Client: Which surface does my minibinder cover? The target is an RNA-binding protein from a Nitrososphaeria archaeon.

Target sequence: MRGSSVRARAICYATESEERVARAVGNVLGVDVSRRARWFRTTGIFGEPLSVLEVELTGEEAAAAAERLLSLLREEELEERTERSGEGEVIHLRFDKQAAFQGKLVLGERDAIKVELRRVRT

Starting binder: MSEEREALRLLLEDLERGLRNPAAREARYQGRDESGEPDYPRDPRKPPLPVPTDEEVRAQIEALRRALA

Consultant: Its first helix lies across the target's strands, over Ile11, Phe40, Leu50 and Val52. Its long loop runs along target residues Thr15 to Ser17 and reaches the helices bearing Arg20 and Phe101. All structures and binding outcomes here are computed, not measured.

Client: Does changing glutamate 6 to alanine and tyrosine 40 to proline improve predicted binding?

Consultant: Yes. Binder residue 6, in the first helix, gives up a salt bridge to target Arg7. In the loop, Pro40 keeps tyrosine's contact with target Phe101, and neighboring Pro41 gains target Val21. Proline may stiffen the loop, but neither change can be credited alone. This mutant becomes the parent sequence.

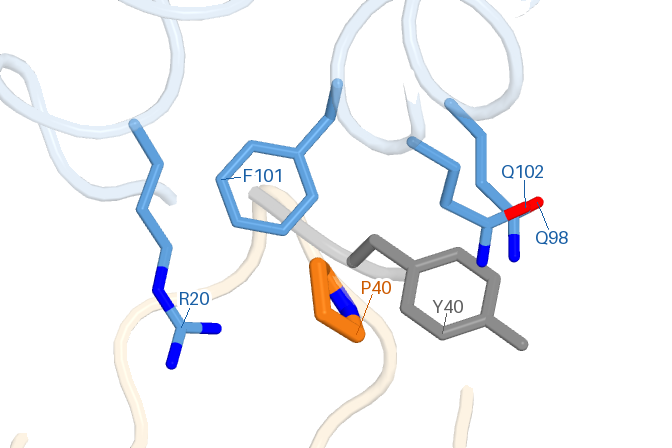
Tyrosine 40 to proline, with the old side chain gray, the new one orange, and target Arg20, Gln98, Phe101 and Gln102 blue. Dashes in these pictures mark polar contacts in a single prediction; the text counts only contacts that most of the models share.

Client: Is the binder predicted to bind better with glutamine 60 to valine?

Consultant: No, worse. Both side chains touch target Ile45 from the third helix, so the local contact doesn't explain it. Valine's branching may suit a helix poorly.

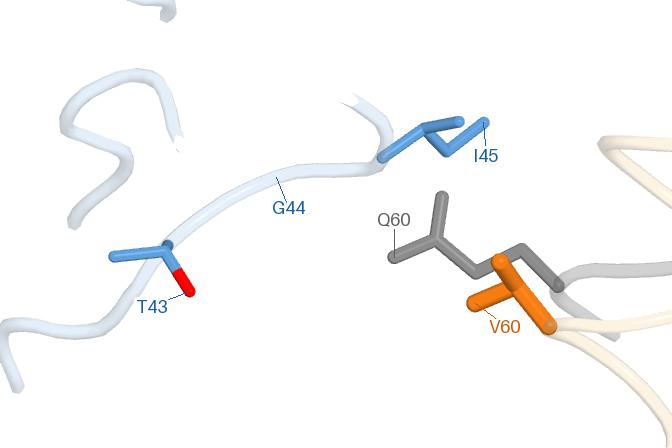
Glutamine 60 to valine, beside target Thr43, Gly44 and Ile45.

Client: Should the leucine 49 to tyrosine mutant bind more tightly than the parent sequence?

Consultant: No, predicted binding is far weaker. This loop residue stays against target Glu48 but trades Thr15 for Ala14. The larger ring may displace the loop, since binder Pro41 also loses target Val21.

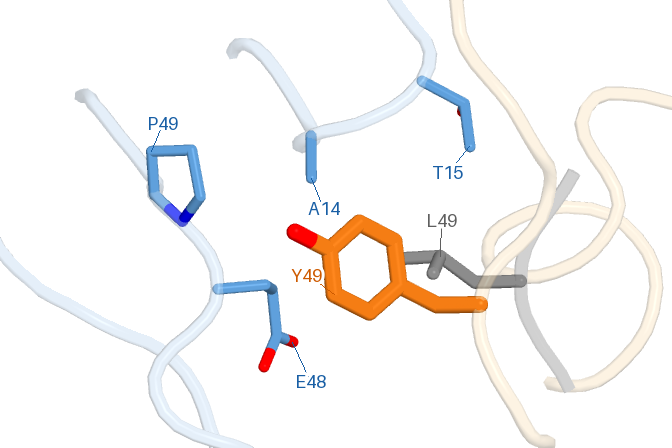
Leucine 49 to tyrosine, near target Ala14, Thr15 and Glu48.

Client: Do arginine 28 to alanine and glutamine 60 to methionine improve modelled binding?

Consultant: No, they make it far worse. In the second helix, Ala28 still touches target Tyr13 but cannot form arginine's salt bridge to Asp111. Met60 meets target Ile45 as glutamine does. Either change, or both, could be responsible.

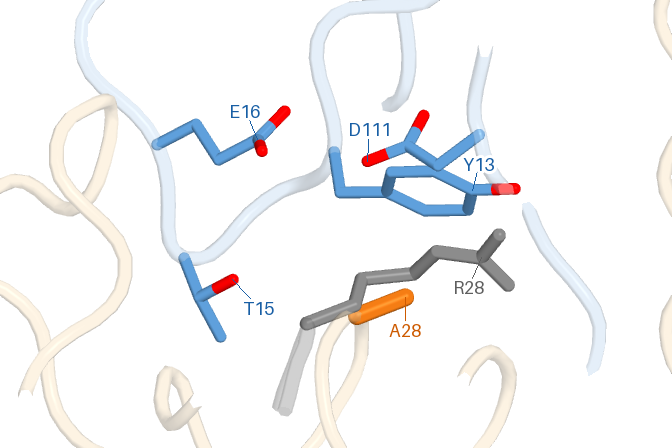
Arginine 28 to alanine, near target Tyr13, Thr15 and Asp111.

Client: Does the binder bind better in the predictions with proline 41 to leucine?

Consultant: Yes, better. Leucine keeps this loop position's backbone hydrogen bond to target Ser17 and its contacts with Glu16, Arg20, Val21 and Lys97, while also reaching Gln98 and Phe101. It probably fills the pocket between the target's helices more completely. Leu41 joins the parent sequence.

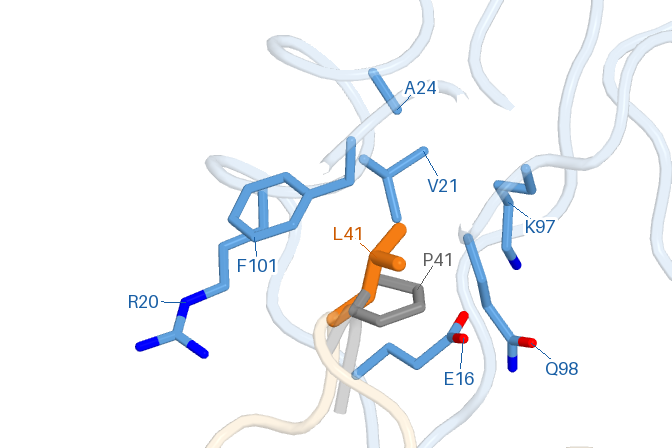
Proline 41 to leucine, among target Arg20, Val21, Lys97 and Phe101.

Client: Is the leucine 41 to phenylalanine mutant expected to bind more tightly?

Consultant: No, predicted binding is essentially unchanged. The ring keeps leucine's partners and adds target Ala24, while binder Arg42 loses its backbone hydrogen bond to target Arg20. Extra bulk seems tolerated but unrewarded, and leucine stays.

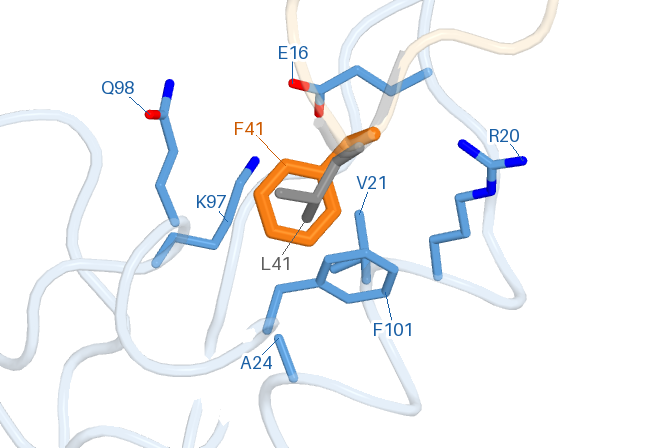
Leucine 41 to phenylalanine, among target Val21, Ala24 and Phe101.

Client: Do glycine 31 to glutamine and proline 44 to glutamine improve predicted binding?

Consultant: No, they make it worse. Gln31 rests against target Thr15, which glycine only grazes, and residue 44 has no consistent target contact either way. Glycine and proline often set a loop's shape, so that may suffer, though the two changes cannot be separated.

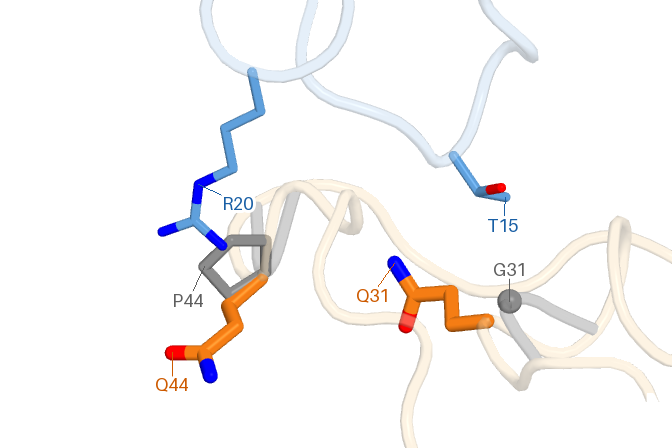
Glycine 31 and proline 44 to glutamine, with target Thr15 and Arg20.

Client: Is modelled binding better with leucine 11 to serine?

Consultant: No, worse. From the first helix, leucine nestles against target Ile11, Leu50 and Val52. Small, polar serine only brushes Ile11 and Leu50, probably leaving this hydrophobic patch poorly covered.

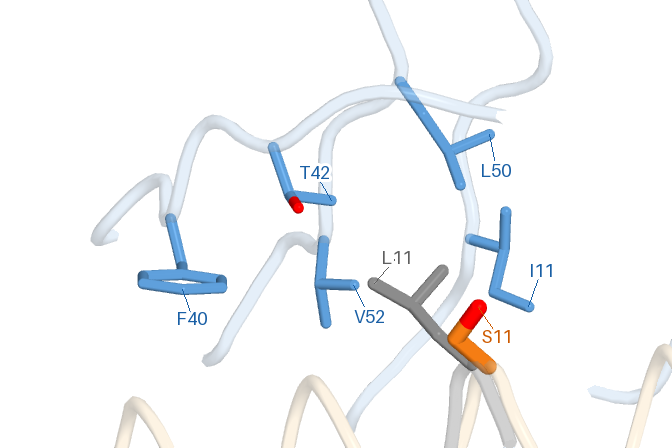
Leucine 11 to serine, over target Ile11, Leu50 and Val52.

Client: Should the glutamate 34 to aspartate mutant bind more tightly?

Consultant: No, predicted binding hardly moves. Either acid lies against target Arg110 from the loop, so keeping the charge while shortening the side chain seems to matter little. Glutamate stays.

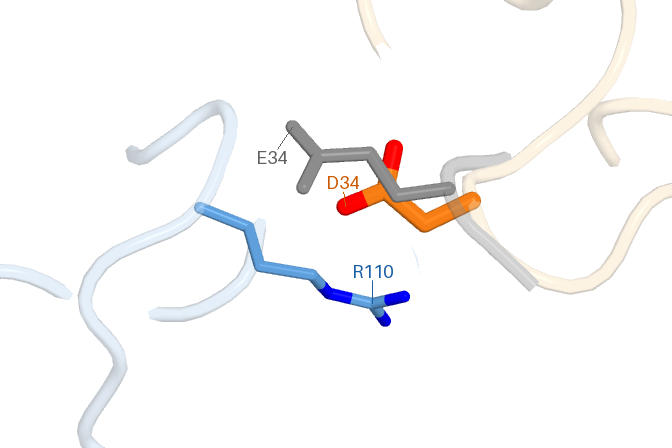
Glutamate 34 to aspartate, beside target Arg110.

Client: Does arginine 28 to glutamine improve predicted binding?

Consultant: Yes. Glutamine keeps the contact with target Tyr13, though the backbone hydrogen bond to Thr15 goes. Elsewhere, binder Glu34 gains a salt bridge to target Arg110, and binder Pro40 reaches target Gln102. Removing a positive charge may help the loop settle, but the local contacts don't explain the gain. Gln28 enters the parent sequence.

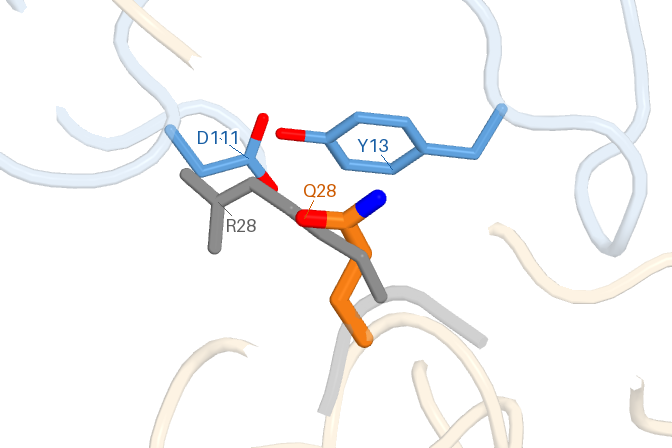
Arginine 28 to glutamine, near target Tyr13 and Asp111.

Client: Is the binder expected to bind better with glutamate 56 to glutamine?

Consultant: No, about the same. This third-helix residue only skims target Ile45 and Phe46 in either form, so its charge probably has little influence. The change is not kept.

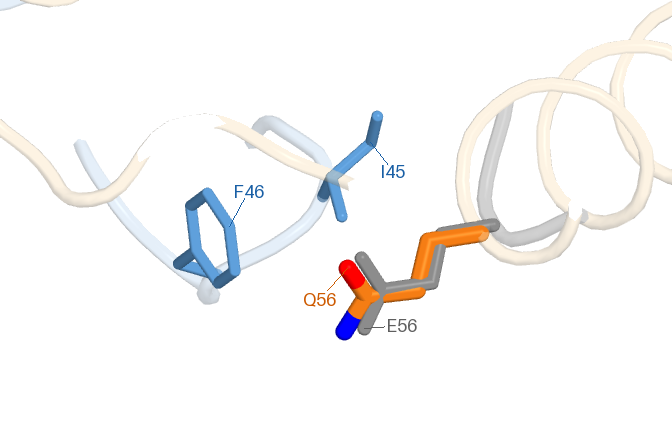
Glutamate 56 to glutamine, near target Ile45 and Phe46.

Client: Is the glutamine 60 to phenylalanine mutant predicted to bind more tightly?

Consultant: No, more weakly. The ring adds target Gly44 to the Ile45 contact, but binder Leu11 loses target Val52 and binder Asp14 loses its packing against target Tyr13. Bulk here may nudge the first helix out of position.

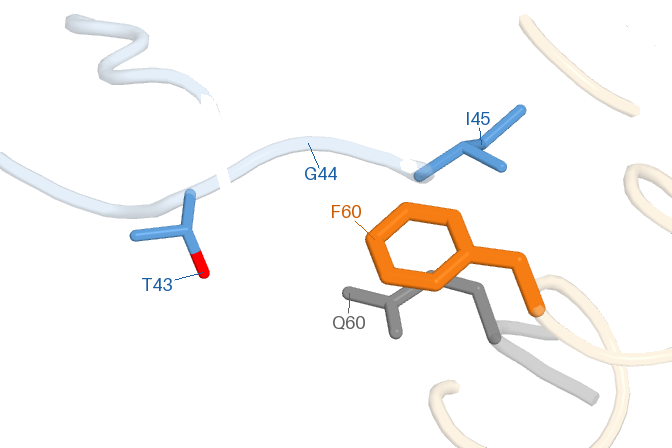
Glutamine 60 to phenylalanine, beside target Gly44 and Ile45.

Client: Does leucine 10 to tyrosine improve computed binding?

Consultant: No, it makes it far worse. Tyrosine keeps this first-helix position's contacts with target Arg9, Ala10, Ile11 and Lys114, and adds a hydrogen bond to the Ala112 backbone. However, binder Glu13 loses its salt bridges to target Arg94 and Lys114. The ring may crowd those pairings apart.

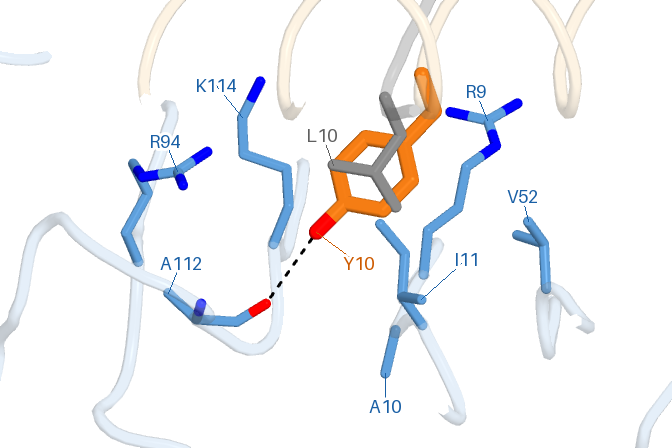
Leucine 10 to tyrosine, among target Arg9, Ile11, Ala112 and Lys114.

Client: Is predicted binding better with leucine 41 to serine?

Consultant: No, worse. Serine makes hydrogen bonds to target Glu16 and Gln98 but gives up packing against Arg20, Val21, Lys97 and Phe101. Polar bonds at the rim apparently cannot make up for a vacated pocket.

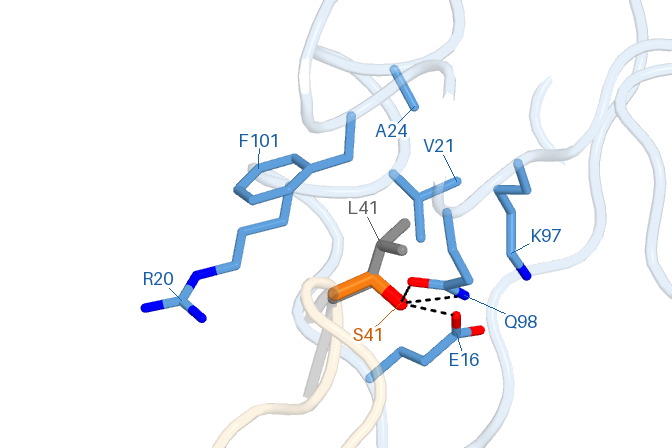
Leucine 41 to serine, among target Glu16, Val21, Gln98 and Phe101.

Client: Should the arginine 42 to histidine mutant bind more tightly?

Consultant: No, modelled binding is weaker. This loop residue exchanges its backbone hydrogen bond to target Arg20 for packing and a hydrogen bond at Thr15. Binder Leu41 also loses target Val21, suggesting the loop shifts away from the pocket.

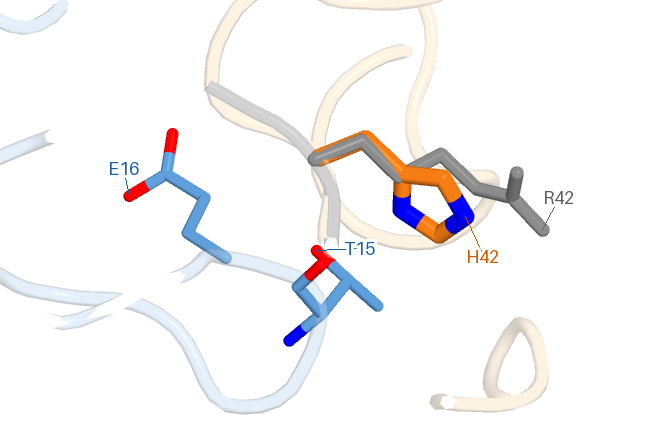
Arginine 42 to histidine, near target Thr15 and Glu16.

Client: Does leucine 41 to proline improve predicted binding?

Consultant: No, it makes it far worse. Restoring the starting residue preserves the backbone bond to target Ser17 but loses Arg20, Val21 and Phe101. That again suggests the pocket needs a side chain with more reach.

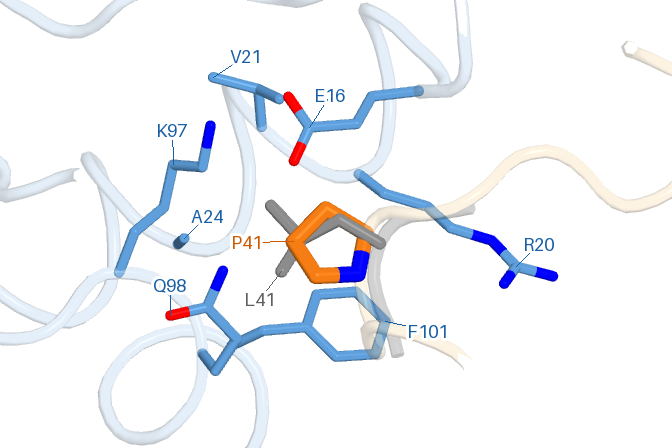
Leucine 41 to proline, among target Arg20, Val21, Lys97 and Phe101.

Client: Does the binder bind better in the models with aspartate 39 to leucine?

Consultant: No, worse. Aspartate in this loop position sits near the like charge of target Glu16 but makes a hydrogen bond to Gln98. Leucine removes both and merely leans on Gln98, while binder Pro40 loses target Phe101. The polar link may be worth more than relieving the repulsion.

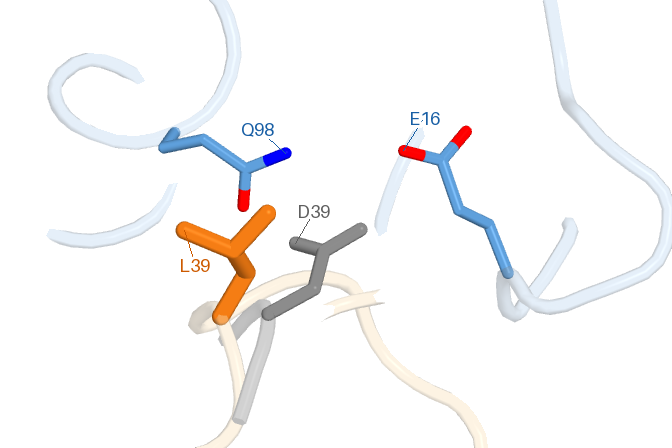
Aspartate 39 to leucine, beside target Glu16 and Gln98.

Client: Is the leucine 11 to phenylalanine mutant expected to bind more tightly?

Consultant: No, predicted binding is weaker. The ring keeps target Ile11 and Leu50 but trades Val52 for Gly44, and binder Asp14 loses its packing against target Tyr13. With serine also worse, this patch seems to select for size and shape as well as hydrophobicity.

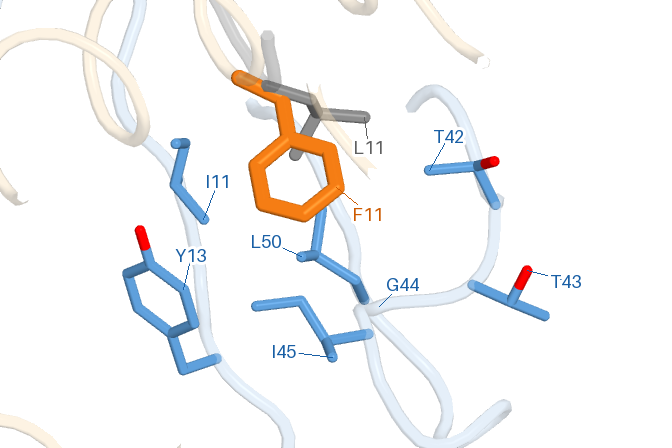
Leucine 11 to phenylalanine, near target Ile11, Gly44 and Leu50.

Client: Which design comes out best overall?

Consultant: The one carrying glutamate 6 to alanine, arginine 28 to glutamine, tyrosine 40 to proline and proline 41 to leucine. It is predicted to bind far better than the starting binder, with a confidently modelled interface.

Final binder: MSEERAALRLLLEDLERGLRNPAAREAQYQGRDESGEPDPLRDPRKPPLPVPTDEEVRAQIEALRRALA

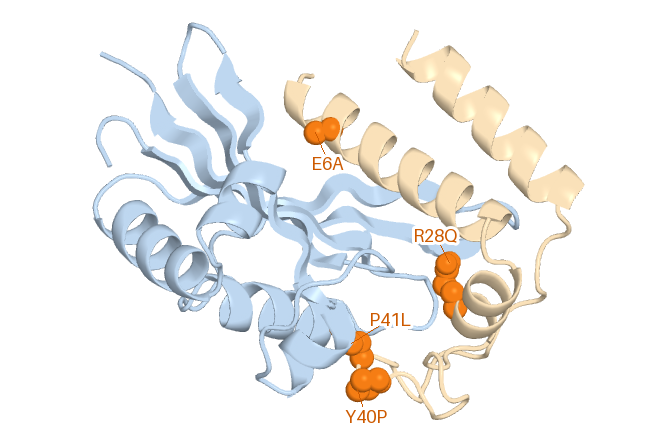
The whole final complex, with the target pale blue, the binder pale orange and side chains that differ from the start as orange spheres.

Client: So what does this target want from a binder?

Consultant: The predictions favor well-fitted hydrophobic side chains at two sites. On the target's strands, around Ile11, Leu50 and Val52, they favor leucine at binder positions 10 and 11. In the pocket lined by target Val21, Lys97 and Phe101, they favor leucine or phenylalanine at binder position 41, whose backbone pairs with target Ser17.

Around these sites, they favor keeping binder Asp39 by target Gln98, binder Arg42 by target Arg20, and binder Glu13 paired with target Arg94 and Lys114. Glutamine is preferred to arginine at binder position 28, against target Tyr13, and to valine or phenylalanine at 60. Binder Ala6 and Pro40 are supported only as a pair, while positions 34 and 56 tolerate the conservative changes tried.

They argue against serine at binder positions 11 and 41, proline at 41, and the aromatic rings tried at 10, 11, 49 and 60, where new contacts come with losses elsewhere in the interface.